The target was a DUF736 domain-containing protein from Alphaproteobacteria.

Target sequence: MIRIGEFREHGDGYSGRLEMLGLRAAVLILPATRSDVRNAPDFRVHAGETADGPEIGAAWKRTGERAGAYLAVVVDDPQLPRAIRANLFRPTIEGQPHLLFWQRNRRRRETEQQ

Starting antibody Fv, with heavy chain (HC) and light chain (LC) each numbered sequentially: VH: QVQLQESGAEVMKPGASVKISCKATGYSFAFFPMEWMKQRPGGGLEYIGEIDTSDGDTYYNEKFKGKATFTADTSSNTAYMQLSSLTSEDSAVYYCARGTSSFLYWGQGTTLTVSS VL: DIELTQSPATLSVTPGDSVSLSCRASQSIDYELHWYQQKSHEPPRLLIKYLAMKNSGIPSRFSGSGSGTDFTLSINSVETEDFGMYFCGQSYDFPYTFGGGTKLEIK

Predicted structure:
């Protein structure tokens, strides 16, 4: 798995950084406003260190059989050539940061060969 | 400001080929793939495919393999789509677009009419 | 290919009404659903991406919701500028596909 960021708990959300080749940015993951709308994102992702930064993504709570609770995260901004899809996992050792791992995009069909 | 400017409308005879251009301004052309869509009158949108403008790598929807061919010219910031062996089924508006997986910027569309 | 089925095909309303437009996928597409608006003789315009993220400059009356296979675009208090065609599109798997559209028209 490729790590592209690290985060620490910050209130009911997370504060950290995206660290990718050629990109290093502060990011804030905040709880979304409570809504009765089904499947609304659980979190909204902002650029910068404060809630005033532009919204650049969203996250949903998920449960993996091996990983337990984690966040599915999408980051998409007009300056990105492709959207970033990633998972934010809790540390295995208390006190360590939550790590953001890049998820490979679904493959293009290279050819329709069998 | 990002802009995608397509070539003008075309009226073609069956069996001909046409090359539609999409000139990009306001961003670094080689850093973003170019997407292509087809829209027939009264019909929904169809995804044709994309070209990675950095290395020329292409993806084509199976429905358009052999019909569409993408190229790109980084010196002029222009992407091209060639449609071959035209039939009346090719009459449509064709769009270029730029986006990540959602299509944020669109050309104005190129109307192609194929008639005898 | 993943099929997207939009309903209703046509929705006739009076300005001020609130409406919901449906998009159903033939398989789970997670959060990979986007909404576009298209007016006559114009290219599509991105409204909402990744299920619920509003594109820059989109009025607050637009919102998206859904799960896996069933998605909804909501317009709270339709304005005269909102009439036109609405399409959903998915980016879960290649080829990307679009729904057939819902026409929102004045009653």
């Amino acid at each position: 798995m490729i790590r592209i960021g690290e985060f620490r708990e910050h209130g009911d959300g997370y504060s950290g950084r995206l660290e990718m080749l050629g990109l290093r940015a502060a990011v804030l993951i905040l709880p979304a406003t409570r809504s009765d709308v089904r499947n609304a994102p659980d979190f909204r992702v902002h650029a910068g260190e404060t809630a005033d930064g532009p919204e650049i993504g969203a996250a949903w709570k998920r449960t993996g059989e091996r990983a337990g609770a984690y966040l599915a995260v999408v980051v998409d901004d007009p300056q990105l050539p492709r959207a970033i899809r990633a998972n934010l996992f809790r540390p295995t050792i208390e006190g360590q940061p939550h790590l953001l791992f890049w998820q490979r995009n679904r493959r293009r069909r290279e050819t329709e060969q069998q | 400001q990002v802009q995608l400017q397509e070539s003008g409308a075309e009226v073609m005879k069956p069996g001909a080929s046409v090359k539609i251009s999409c000139k990009a301004t306001g961003y670094s052309f080689a850093f973003f793939p170019m997407e292509w869509m087809k829209q027939r009158p009264g019909g929904g949108l169809e995804y044709i495919g994309e070209i990675d403008t950095s290395d020329g790598d292409t993806y084509y929807n199976e429905k358009f393999k052999g019909k569409a061919t993408f190229t790109a010219d980084t010196s002029s910031n222009t992407a091209y789509m060639q449609l071959s062996s035209l039939t009346s089924e090719d009459s449509a508006v064709y769009y270029c677009a730029r986006g990540t997986s959602s299509f944020l910027y669109w050309g104005q569309g190129t109307t192609l009419t194929v008639s005898s | 290919d993943i099929e997207l089925t939009q309903s209703p095909a046509t929705l006739s309303v009076t300005p001020g009404d609130s409406v919901s437009l449906s998009c159903r996928a033939s398989q789970s597409i997670d959060y990979e659903l986007h909404w576009y608006q298209q007016k006559s003789h114009e290219p599509p315009r991105l409204l909402i991406k990744y299920l619920a993220m509003k594109n820059s400059g989109i009025p607050s009356r637009f919102s998206g919701s859904g799960s896996g296979t069933d998605f909804t675009l909501s317009i709270n208090s339709v304005e005269t500028e909102d009439f036109g065609m609405y399409f959903c599109g998915q980016s879960y798997d290649f080829p990307y596909t679009f729904g057939g559209g819902t026409k929102l028209e004045i009653k």

All structures and binding effects were computed, not measured.

In the first trial, the predicted effect of HC E50->D, HC Y59->W and LC D93->Q on target engagement was about neutral. The shorter acid at HC 50 traded a salt bridge with target R82 for one with R107, which HC W59 also brushed. LC Q93 gave up faint contacts with target R106, R107 and R109, and LC Y92 lost its hydrogen bond to R106. The starting design remained the current lead.

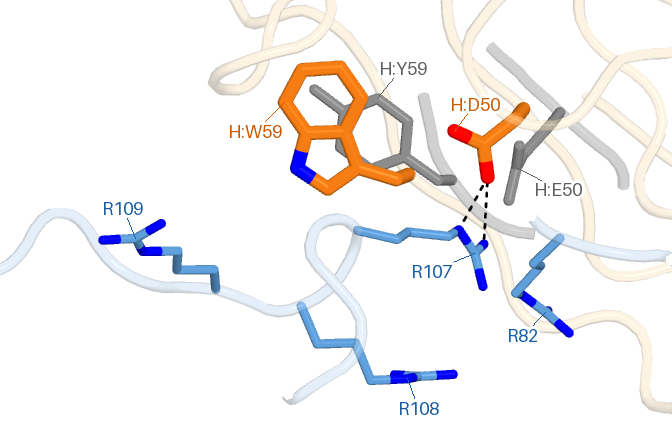
HC Y59->W and E50->D near target R82, R107, R108 and R109, with old side chains gray, new ones orange and target residues blue. Throughout, dashed lines are the polar contacts of just the one model drawn; the text follows the consensus of the predictions, so the two can differ.

Binding was next examined for HC L104->D, and the prediction was a large loss. The leucine, in CDR-H3, had packed against target P78, whereas the variant could not be placed reliably on the target. A carboxylate is probably a poor substitute against a nonpolar proline ring.

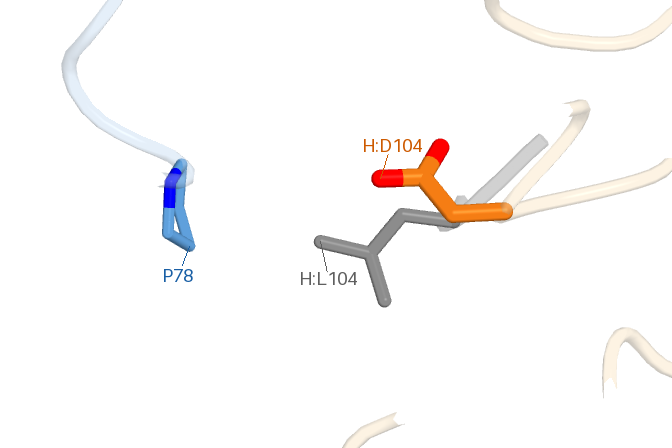
HC L104->D beside target P78.

The combination of HC F31->M, LC Y31->R and LC L51->I was predicted to weaken binding sharply, and yielded no dependable complex. LC Y31 in CDR-L1 had rested on target W60 and V74, while the other replaced residues only grazed the target. Arginine may suit that hydrophobic patch poorly, though it was not tested alone.

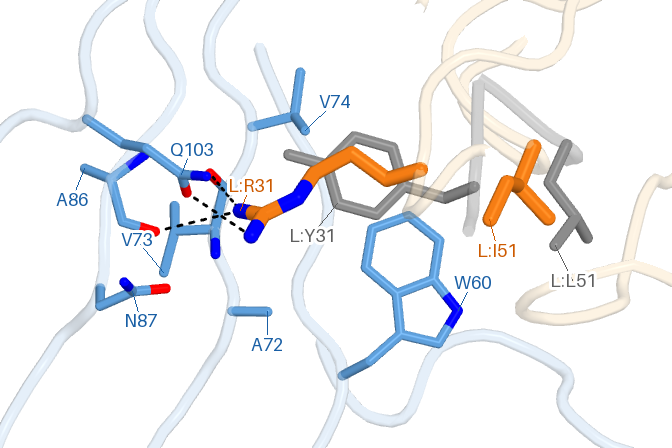
LC Y31->R and L51->I near target W60, V74 and Q103.

With HC Y59->L, modelled engagement improved, and the variant became the current lead. The CDR-H2 tyrosine had made no lasting contact, and the leucine merely brushed target R107 and R108, while LC Y50 lost its packing on target A83. These contacts did not explain the gain.

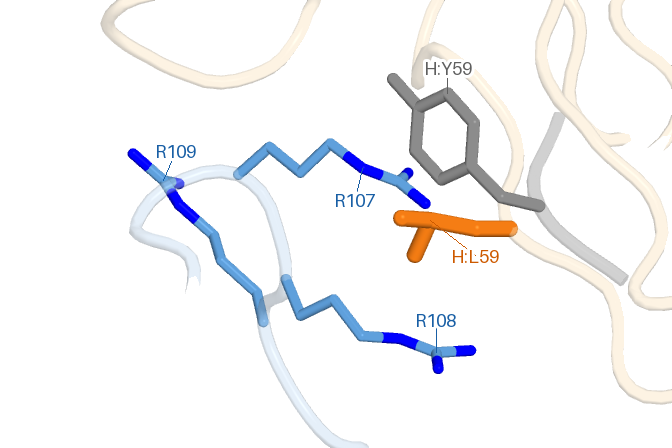
HC Y59->L near target R107, R108 and R109.

The next trial examined HC T100->Q with LC Y31->W, and predicted binding fell far below the current lead. HC T100 in CDR-H3 had hydrogen-bonded to target D76 and nestled against P81, R82 and A83. Both replacements were larger and may have crowded their sites, but there was no trustworthy model to inspect.

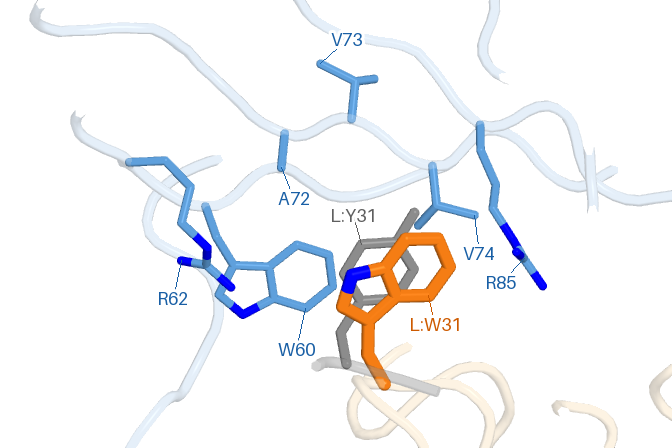
LC Y31->W near target W60, R62, V74 and R85.

HC T100->I, LC K49->R and LC F94->W together gave a steep drop in predicted binding. Isoleucine removed the hydroxyl that had bonded to target D76. The other changes enlarged the framework lysine paired with D76 and the ring lying on target R107. The binding geometry became uncertain, and the cause could not be singled out.

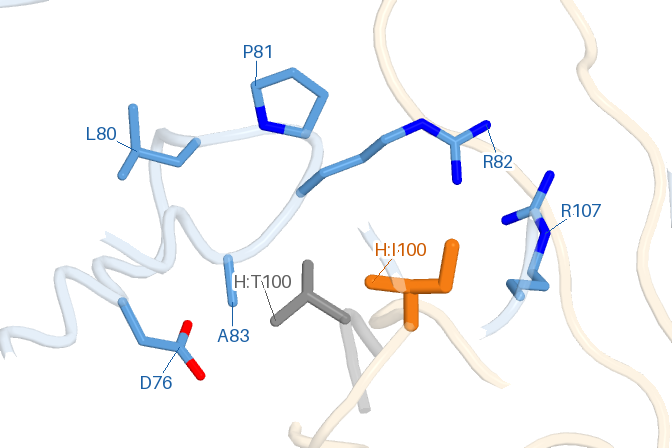
HC T100->I near target D76, P81, R82 and A83.

Predicted engagement with HC R98->P, HC S101->T and LC Y31->T was greatly reduced, with no credible placement on the target. HC R98 had hydrogen-bonded to the backbone of target P78, and HC S101 to target R85. Proline cannot donate such a bond and may have distorted CDR-H3, while threonine at LC 31 offered little surface to cover target W60 and V74.

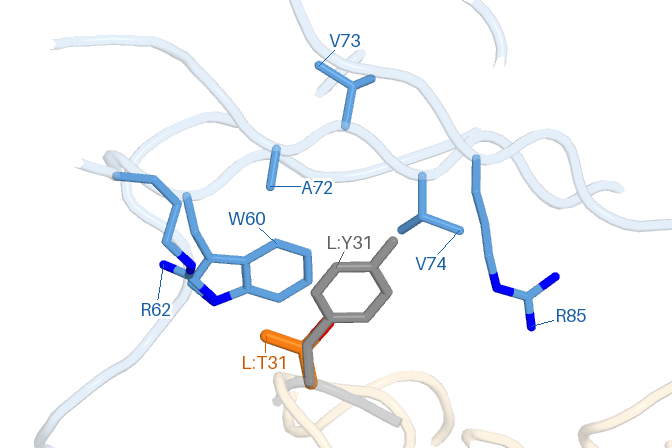
LC Y31->T, laid onto the earlier design's pose, near target W60, V74 and R85.

For LC F94->D with LC P95->Y, both in CDR-L3, the computed result was a gain, making this the current lead. LC 94 exchanged packing on target R107 for a salt bridge with R85, while LC 95 had no stable contact before or after. LC Y31 now packed on target R85, the LC S91 backbone bonded to it, and HC S101 bonded to the backbone of target A83. This network plausibly outweighed a lost salt bridge between HC D57 and target R108, although neither change was tested alone.

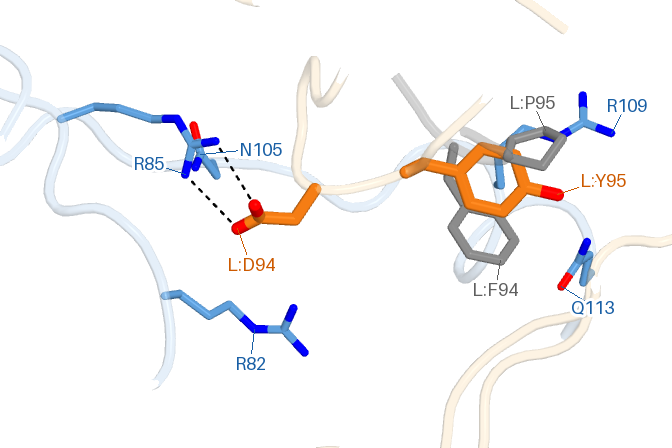
LC F94->D and P95->Y near target R82, R85 and N105, with the old binder laid onto the new pose.

Pairing LC Y50->I with LC S91->F was predicted to impair binding severely. LC Y50 in CDR-L2 had packed on target V74 and D76 and hydrogen-bonded to D76, a bond isoleucine cannot make. Phenylalanine also added bulk beside target R85. Either could explain why no convincing complex emerged.

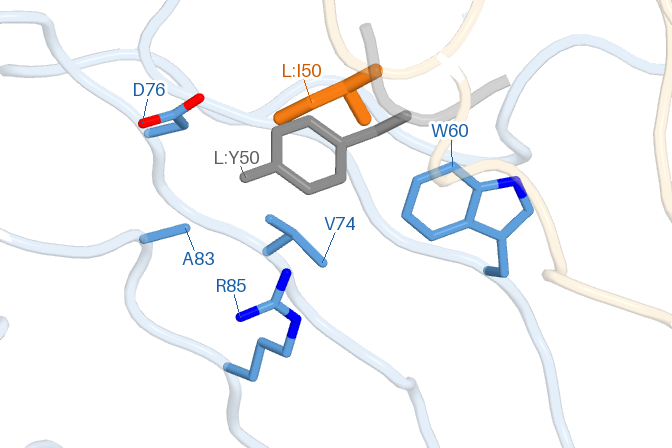
LC Y50->I near target W60, V74, D76 and R85.

The effect of LC S91->D alone was a large reduction in predicted engagement. The aspartate formed a salt bridge with target R85 in place of the serine's backbone hydrogen bond. However, HC S101 and LC Y31 lost their hold on R85, and HC T100 lost its bond to target D76. R85 already had acidic partners in LC E32 and D94, so another acid may have disrupted more than it added.

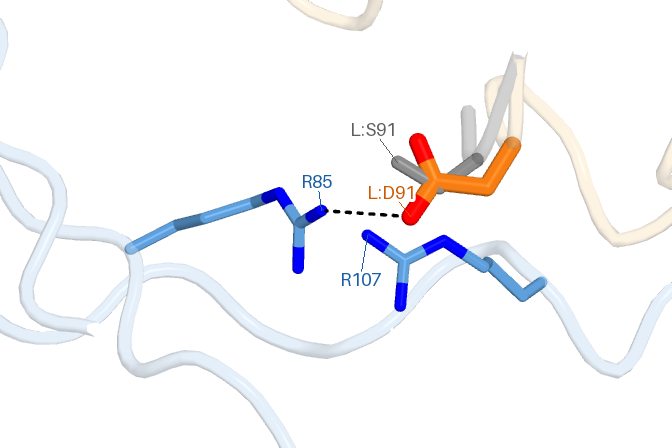
LC S91->D near target R85 and R107.

When HC D57->Q, LC Y50->I and LC Y95->L were examined, the prediction was a heavy loss. HC 57 and LC 95 had no persistent contacts in either form. LC I50 packed on target W60 and V74 but no longer engaged D76. The bonds from HC S101 to target A83 and R85 also disappeared, as did the LC D94 salt bridge with R85, suggesting that hydrophobic packing could not replace the polar network.

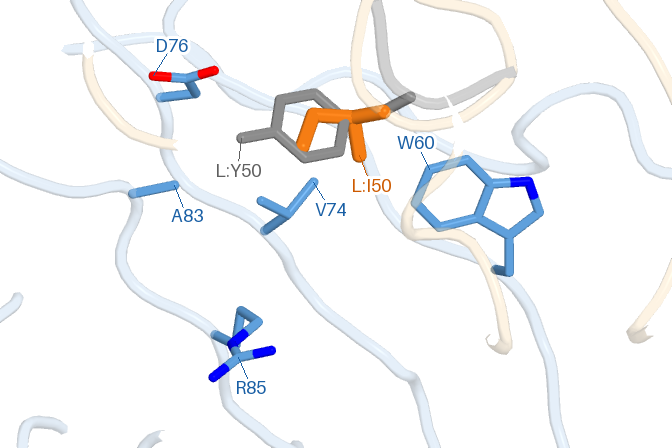
LC Y50->I near target W60, V74, D76, A83 and R85.

HC S101->D, LC Y31->W and LC K49->Y made predicted binding far weaker and left the complex poorly defined. The serine had bonded to target A83 and R85, the tyrosine had covered W60, V74 and R85, and the lysine had paired with D76. Removing a positive charge and adding a negative one near that target aspartate may have contributed.

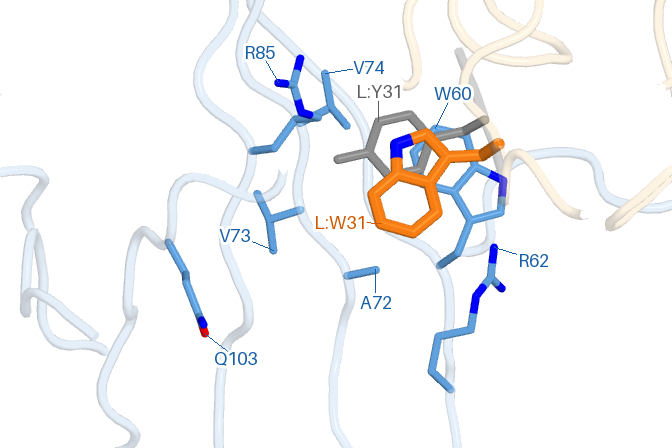
LC Y31->W near target W60, V74, R85 and Q103.

With HC T100->H, computed engagement was reduced. Histidine bonded to the backbone of target P81 and packed on P81 and R82, but gave up the threonine's hydrogen bond to D76. Nearby, HC S101 lost its bond to target A83, and LC Y31 and S91 lost contact with R85. The site seemed to prefer a small hydroxyl-bearing side chain.

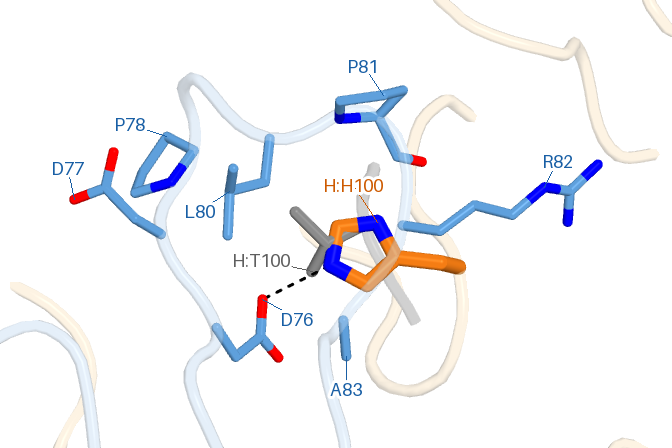
HC T100->H near target D76, L80, P81 and R82.

The trial of HC E50->R with LC S91->N returned a loss in predicted binding. The CDR-H2 glutamate had formed a salt bridge with target R82, whereas arginine put a positive charge close to R82 and R107, probably causing repulsion. LC N91 did not keep the backbone bond to target R85, and HC S101 and LC Y31 lost contact with that arginine too.

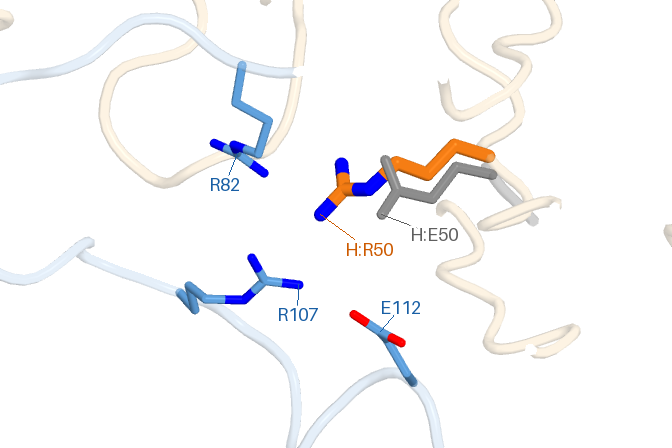
HC E50->R near target R82, R107 and E112.

HC E50->W combined with HC T100->S was predicted to worsen binding. Tryptophan packed on target R107 but forfeited the salt bridge with R82. Serine kept the hydrogen bond to target D76 with less packing, and the contacts of LC Y31 and S91 with target R85 were lost. The missing acid was a plausible cause, though not an isolated one.

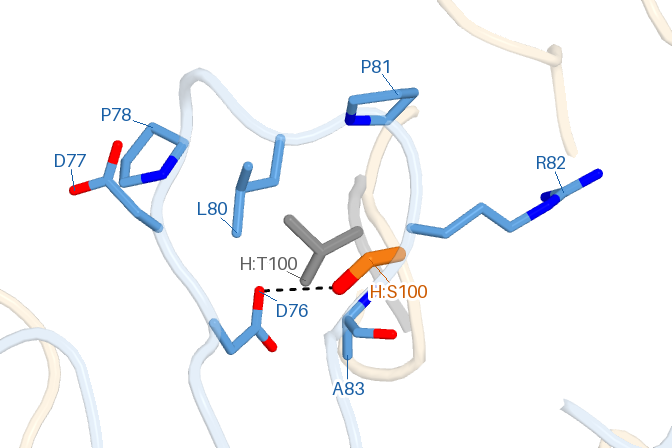
HC T100->S near target D76, L80 and R82.

Predicted engagement with HC F31->K, HC T100->S and LC Y92->D was improved, and this became the current lead. In CDR-H1, HC K31 replaced packing on target P81 with a hydrogen bond to the Q79 backbone. LC D92 formed a salt bridge with target R106, where the tyrosine had no longer made regular contact. HC S100 again held target D76, although LC K49 lost its salt bridge there. The new polar contacts may have driven the gain, but the credit could not be divided.

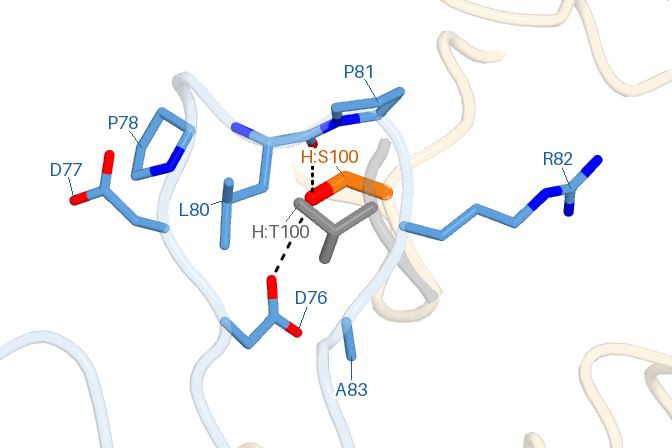
HC T100->S near target D76, P81, R82 and A83.

For LC Y50->W, the predicted result was near parity, so the current lead was kept. Tryptophan preserved the packing on target V74 and D76 and the hydrogen bond to D76, consistent with its being another aromatic donor. It also reached target A83, and LC K49 regained its salt bridge with D76, without a clear benefit.

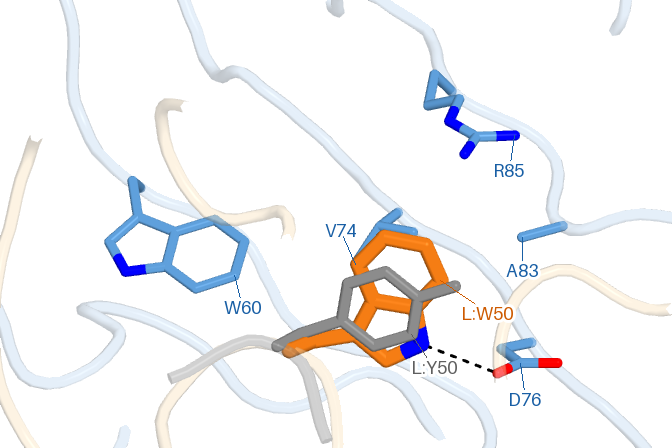
LC Y50->W near target W60, V74, D76 and A83.

The best design carried HC F31->K, Y59->L and T100->S with LC Y92->D, F94->D and P95->Y. It had a confidently modelled interface and was predicted to bind far better than the start.

Final sequence: VH: QVQLQESGAEVMKPGASVKISCKATGYSFAKFPMEWMKQRPGGGLEYIGEIDTSDGDTLYNEKFKGKATFTADTSSNTAYMQLSSLTSEDSAVYYCARGSSSFLYWGQGTTLTVSS VL: DIELTQSPATLSVTPGDSVSLSCRASQSIDYELHWYQQKSHEPPRLLIKYLAMKNSGIPSRFSGSGSGTDFTLSINSVETEDFGMYFCGQSDDDYYTFGGGTKLEIK

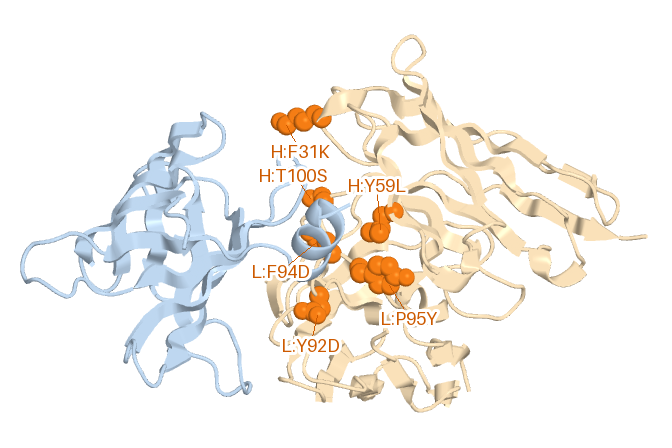
The whole final complex, with the target pale blue, the binder pale orange and side chains that differ from the start as orange spheres.

Overall, the predictions favored well-placed acids facing the target's arginines: HC E50 for R82 and R108, LC D30 for R62, LC E32 and D94 for R85, and LC D92 for R106. Around target D76 and A83, they favored small hydroxyl-bearing residues at HC 100 to 102, with lysine at LC 49 and tyrosine or tryptophan at LC 50. The best design also kept LC Y31 over target W60 and V74 and HC F32 and L104 against P78, while HC R98 and K31 bonded to the backbone of target P78 and Q79.

The predictions argued against aspartate at HC 104 or LC 91 and histidine at HC 100, each tested alone. On the weaker evidence of combined changes, they also disfavored other bulky residues at HC 100, removing the acid at HC 50, isoleucine at LC 50, and replacing LC Y31 or K49. New charges appeared useful only where the existing contacts around target D76 and R85 largely survived.